# Side-chain edits in a nanobody against a PadR family regulator

The target was a PadR family transcriptional regulator.

Target sequence: MVREPIERLKEKVLKENLWLFILRLLRDGEVYAYELRRRIQEEFGFLAGKVTSYKVLYLLEKGGYVEAHKEGRRVYYKVTSKGLTQLDKAEKFLREVSESISKTSISKKKNKDNNDAC

Starting nanobody sequence, numbered sequentially along the chain: QLQLVESGGGLVQAGGSMRLSCAASRNINRDISGWHRQAPGKQRELVAKIHALVDEYADSVKGRFTISRDNTKNTVYLQMNSLKVEDTAVYYCAATRLDSPDIYWGQGTQVTVSS

Backbone model:
């Protein structure tokens, strides 16, 4: 009955950060809006909600992270340079989270001296 | 066309651990891939499957088995811990595309758990 904590983490990361997976998908080329949810499922393995998907696309477009264009009767989305920057920032942040969790000890941290923090 | 080759099976004592590997002839991130098993005289049953970031397990192995993937090697793994005699079976790697009726199977690897 009680869901394992890892299952909740997976669900929250995947479904509540749909913008991340949309931007990642669009980095490889523009996508026909009607097929977006299928492409997300194909590439990332989870099924996004239909209403949520269109809401997120609207917000991404409003913020300048993606652009819509019509080709015939179809609407396609492509990522902008602003969107690519957001994707890069997200990748870096997730790497930092992973590294922080993987430290040998949280209570006693000893960093090697490094002129470049990466 | 997809070729799947299993390895890692063999004989193990009850309570022991074993890892199976399935090497694919192409990238299978977009495939639903995983493991089935068939004990003597029984039907083939799903053990675990993985599709990109999502995995699922049969109830009988949950908590004991872990499926994982290494995309750089086109390989799917099944880590089997706390093995029981009833886990004895031929284990088959399988893969299919999300909307395809075609299922590709490996030739199987025997796992025998002795008491």

All structures and all gains, losses and neutral effects described here were computed rather than measured.

1. With H51S and V54Q in the binder's CDR2, predicted binding fell sharply from that of the starting design. H51 had hydrogen-bonded to the backbone of target Q41 and E42, while V54 had rested against target G45 and F46. The candidate had no reliable bound structure. Serine may have been too short or glutamine too polar, but the two effects could not be separated.

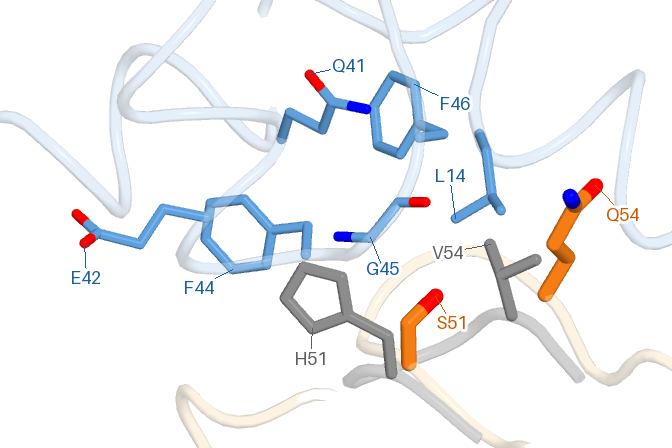
H51S and V54Q overlaid on the earlier pose, with old side chains gray, new ones orange, and target residues including Q41, E42, G45 and F46 blue. In every panel, a dashed line is a polar contact in that particular model; the text goes by what most predictions agree on, which may be fewer bonds.

2. In the presence of L53Q, modelled binding appeared greatly diminished. In CDR2, L53 had nestled against target L14, F21 and F44 and formed a backbone-to-backbone hydrogen bond with F44. No dependable pose emerged with glutamine, whose amide probably suited this hydrophobic patch poorly.

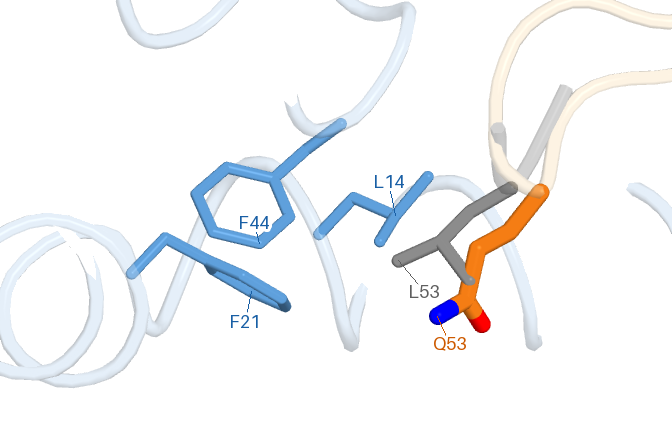
L53Q overlaid on the earlier pose beside target L14, F21 and F44.

3. When N29H, R30F, A52R and L98K were introduced, binding was predicted to weaken severely. In CDR1, N29 had hydrogen-bonded to the backbone of target E43, and R30 had formed a salt bridge with its side chain. A52 had touched target F44, and L98 in CDR3 had touched target Q41. With all of these altered and the pose uncertain, no single edit could be blamed.

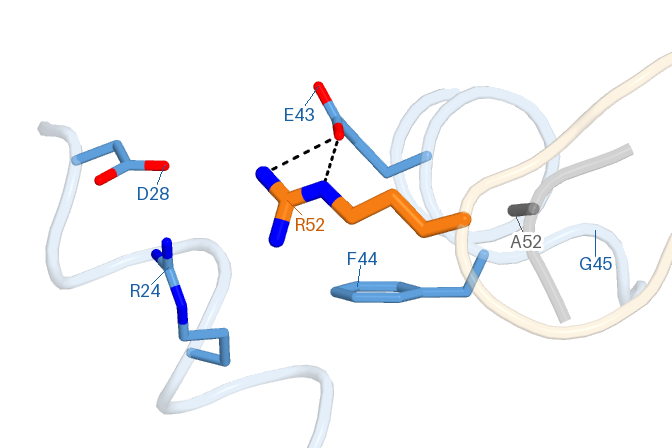
A52R with target R24, D28, E43, F44 and G45.

4. The predicted verdict on L53E was strongly detrimental. Leucine's contacts with target L14, F21 and F44 gave way to an unresolved binding mode. Burying a carboxylate among nonpolar groups strips away its water without compensation, a likely cause of the loss.

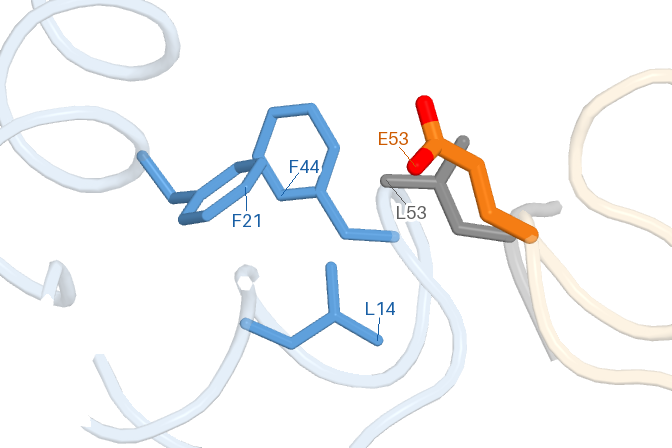
L53E placed on the earlier pose near target L14, F21 and F44.

5. With R97H in CDR3, predicted binding stayed about level. Arginine had only grazed target E42, whereas histidine hydrogen-bonded to it. The new bond brought no evident advantage, perhaps because it merely replaced bonds to water, and the edit was not kept.

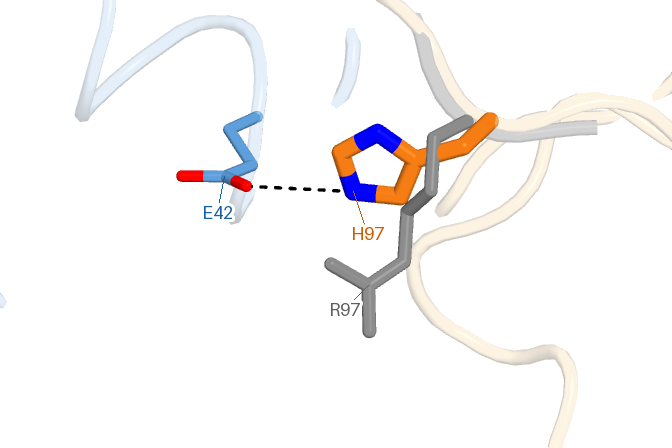
R97H beside target E42.

6. In the presence of L98F, computed binding appeared much weaker. Leucine had lain against target Q41, and the phenylalanine candidate could not be placed with confidence. Both side chains are hydrophobic, so the ring's bulk or shape was the more plausible difficulty.

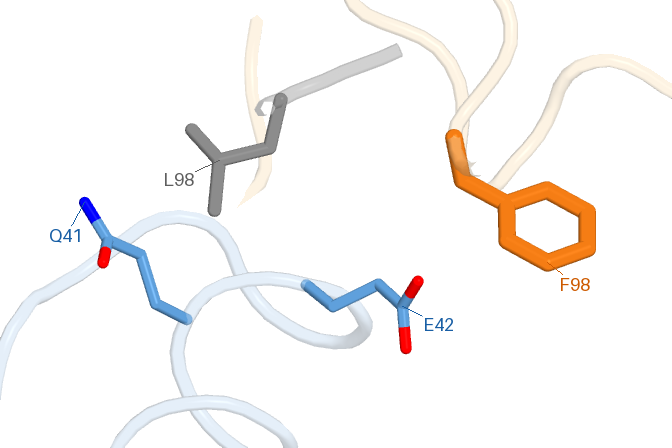
L98F overlaid on the earlier pose beside target Q41 and E42.

7. When N29R and D102I were introduced, binding was predicted to improve. Binder position 29 exchanged a hydrogen bond to the backbone of target E43 for a salt bridge with that residue. Position 102 in CDR3 made no lasting contact before or after. The charge pair offered the readiest explanation, although neither edit was tested alone. Both entered the running best.

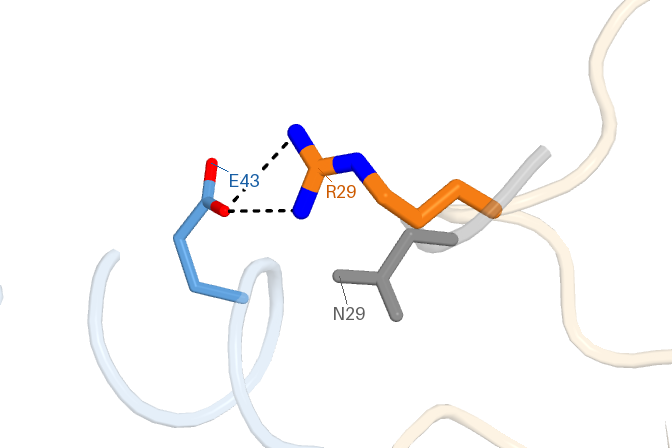
N29R beside target E43.

8. The R29P and L53N candidate was computed to bind far worse than the running best. Proline could not preserve the salt bridge to target E43, and asparagine put a polar group where leucine had met target L14, F21 and F44. Either change might have accounted for the lack of a credible pose.

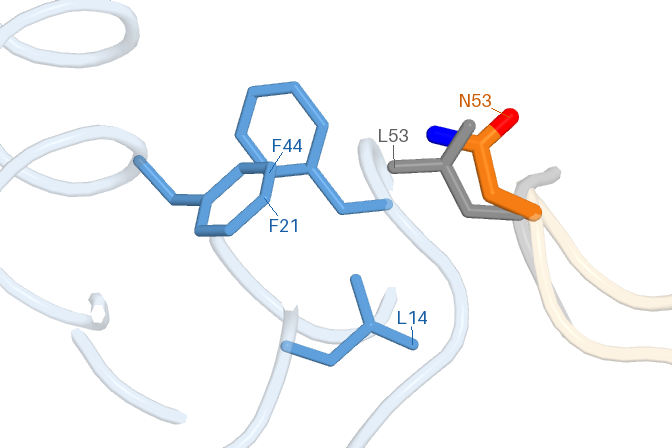
L53N placed on the earlier pose near target L14, F21 and F44.

9. With A52G, T96D, L98I and P101S in place, predicted binding fell. A52 had leaned on target F44, whereas glycine only brushed target E43, F44 and G45. I98 retained contact with target Q41, and binder positions 96 and 101 had no steady partners in either design. The contacts did not establish which edit was responsible.

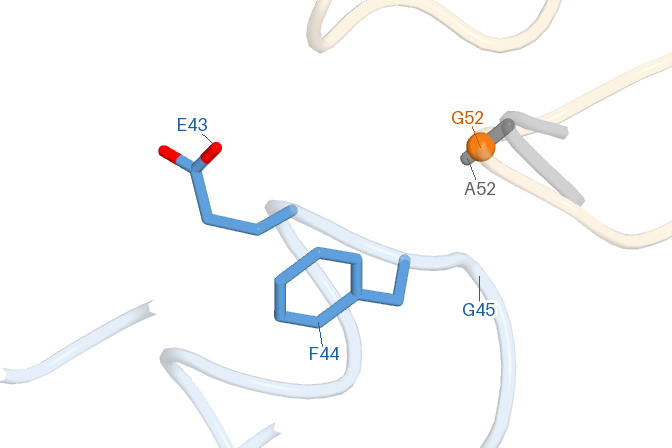
A52G with target E43, F44 and G45.

10. In the presence of E56N, modelled binding appeared enhanced, and the edit joined the running best. Neither glutamate nor asparagine at this CDR2 position touched the target consistently. The gain belonged to this edit alone, but the contacts did not explain it.

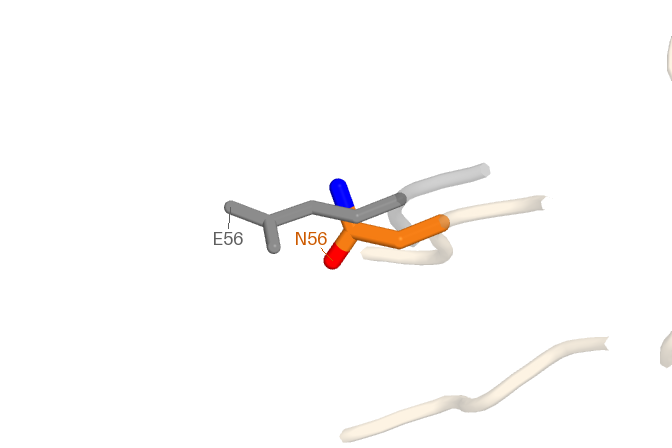
E56N, with no target residue close enough to be drawn.

11. When L53S was introduced, binding was expected to weaken greatly. Serine is small and polar, and probably could not cover target L14, F21 and F44 as leucine had. The candidate found no well-defined position on the target.

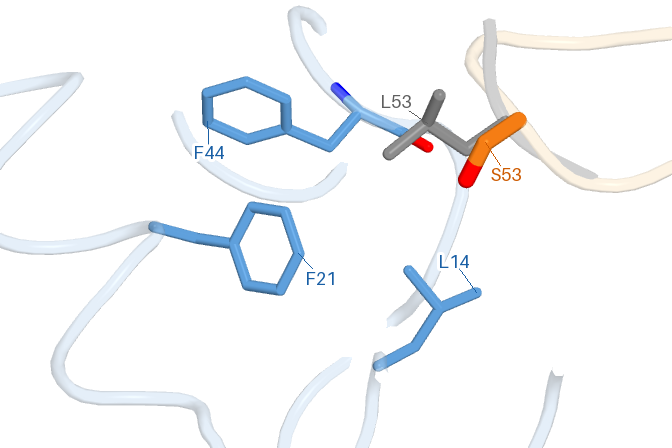
L53S overlaid on the earlier pose beside target L14, F21 and F44.

12. For R30Y, L53F, V54I and L98V together, the computed verdict was heavily detrimental. Tyrosine removed the charge that had paired with target E43. The other edits preserved hydrophobicity but reshaped the side chains that had met the target's F44 patch, G45 and F46, and Q41. No trustworthy pose was available to distinguish these effects.

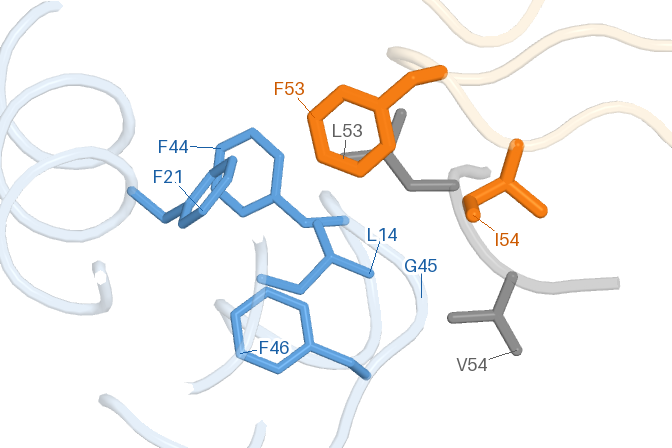
L53F and V54I with target L14, F21, F44, G45 and F46.

13. With L53W in place, predicted binding dropped steeply. Tryptophan offered ample nonpolar surface for target L14, F21 and F44, yet gave no convincing complex. Together with the polar replacements, this suggested that the patch required a suitable size and shape as well as hydrophobicity.

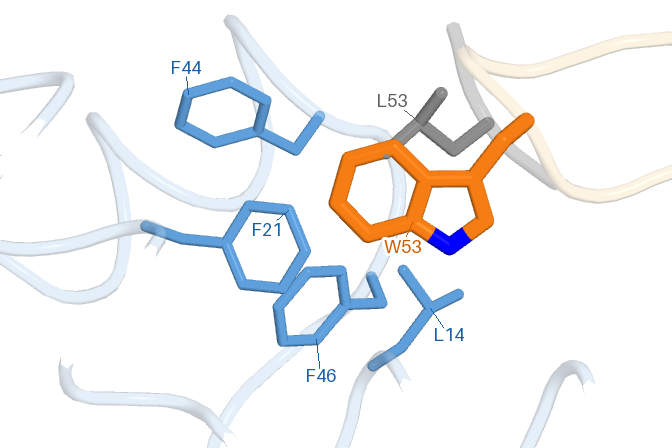
L53W placed on the earlier pose near target L14, F21, F44 and F46.

14. In the presence of R30T and A52R, modelled binding appeared sharply diminished. R52 went well beyond alanine's contact with target F44, forming a salt bridge with target E43 and hydrogen bonds to the backbone of E42 and E43. However, T30 lost arginine's contacts with those two residues. Binder R29 also lost its salt bridge, and H51 its hydrogen bonds to the target backbone. The new interactions apparently did not repay the loss of the old ones.

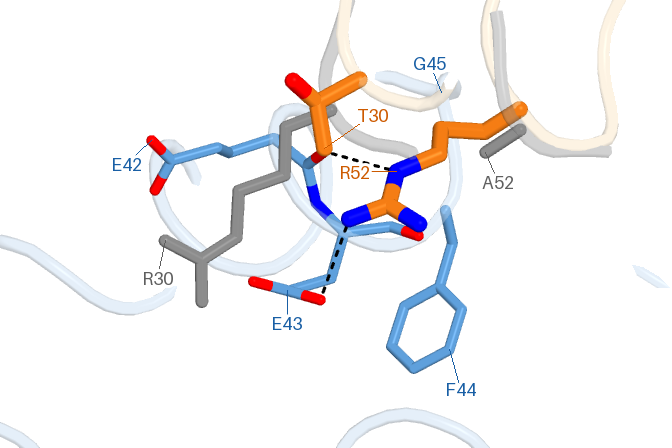
A52R and R30T with target E42, E43, F44 and G45.

15. When R30Q, H51G, L53I and L98I were introduced, binding was predicted to become far weaker. Glutamine lacked the charge for target E43, and glycine removed the ring that had bonded to the target backbone. The isoleucines changed the branching of side chains that had met target F44 and Q41. The pose was uncertain, and any of these edits might have contributed.

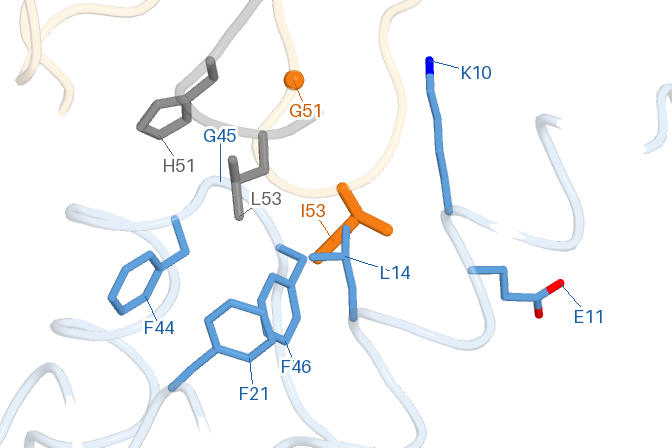
L53I and H51G overlaid on the earlier pose near target L14, F21, F44 and G45.

16. The H51N and V54L pair received a strongly detrimental prediction. Asparagine could still donate hydrogen bonds, but perhaps could not reach the backbone of target Q41 and E42. Leucine may have been too large for valine's place against target G45 and F46. As in the first candidate, no reliable pose emerged and the two effects remained entangled.

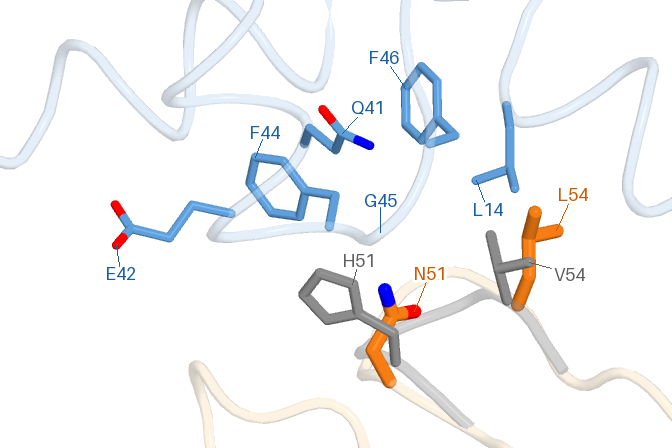
H51N and V54L placed on the earlier pose near target Q41, E42, G45 and F46.

17. With S33V, A52G, N56D and I103V in place, predicted binding rose, and all four edits entered the running best. Binder positions 33, 56 and 103 made no steady contact before or after, while G52 traded alanine's packing against target F44 for glancing contacts. Binder R30 stopped resting on target E42 and came near the like-charged target R39. These changes did not explain the gain. A52G had also appeared in the ninth candidate, so its own effect remained unclear.

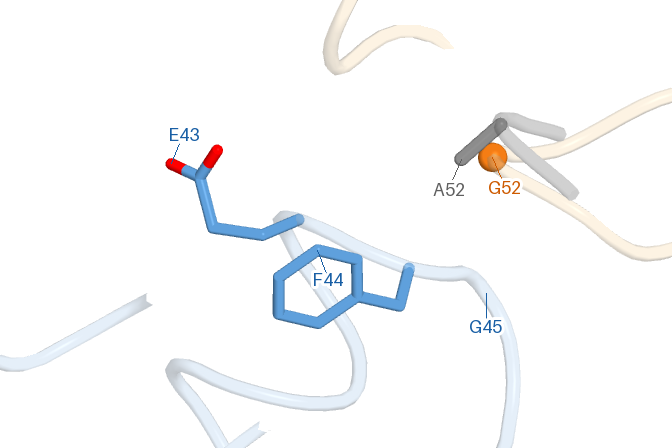
A52G beside target E43, F44 and G45.

18. In the presence of L98H, computed binding appeared diminished, and leucine was retained. Leucine had by then lain against both target Q41 and E42. Histidine still touched Q41 and added a hydrogen bond to it, but no longer packed against E42. The polar bond apparently did not make up for leucine's fit.

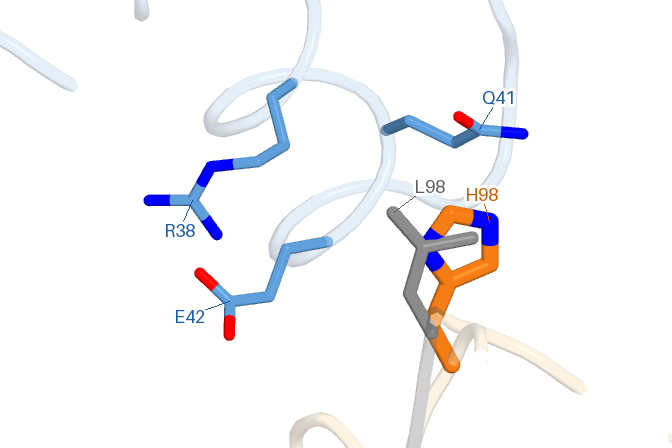
L98H with target R38, Q41 and E42.

The seventeenth candidate was the best overall, differing from the start by N29R, S33V, A52G, E56D, D102I and I103V. It was predicted to bind far better than the starting design, with moderate confidence in its modelled interface.

Final sequence: QLQLVESGGGLVQAGGSMRLSCAASRNIRRDIVGWHRQAPGKQRELVAKIHGLVDDYADSVKGRFTISRDNTKNTVYLQMNSLKVEDTAVYYCAATRLDSPIVYWGQGTQVTVSS

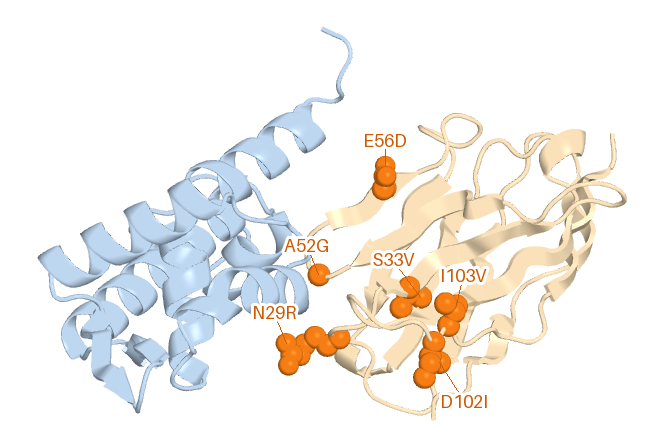
The final complex, with the target pale blue, the binder pale orange, and side chains that differ from the start as orange spheres.

Against this target, the predictions most clearly favored leucine at binder position 53, facing target L14, F21 and F44. Polar, charged and much larger replacements each fared badly alone. Beside it, they favored H51 for hydrogen bonds to the backbone of target Q41 and E42, and the compact V54 against target G45 and F46, although these two were only changed alongside other edits. At binder position 98, leucine suited target Q41 and E42 better than phenylalanine or histidine did.

Around this core, the favored design carried complementary charges: R29 and R30 paired with target E43, and D55, which was never varied, paired with target K10. Binder position 52 stayed small, as alanine or glycine, and both candidates with arginine there ranked far lower. The predictions argued against removing the CDR1 positive charges, enlarging the leucines at the interface, or adding polar contacts at the expense of existing interactions.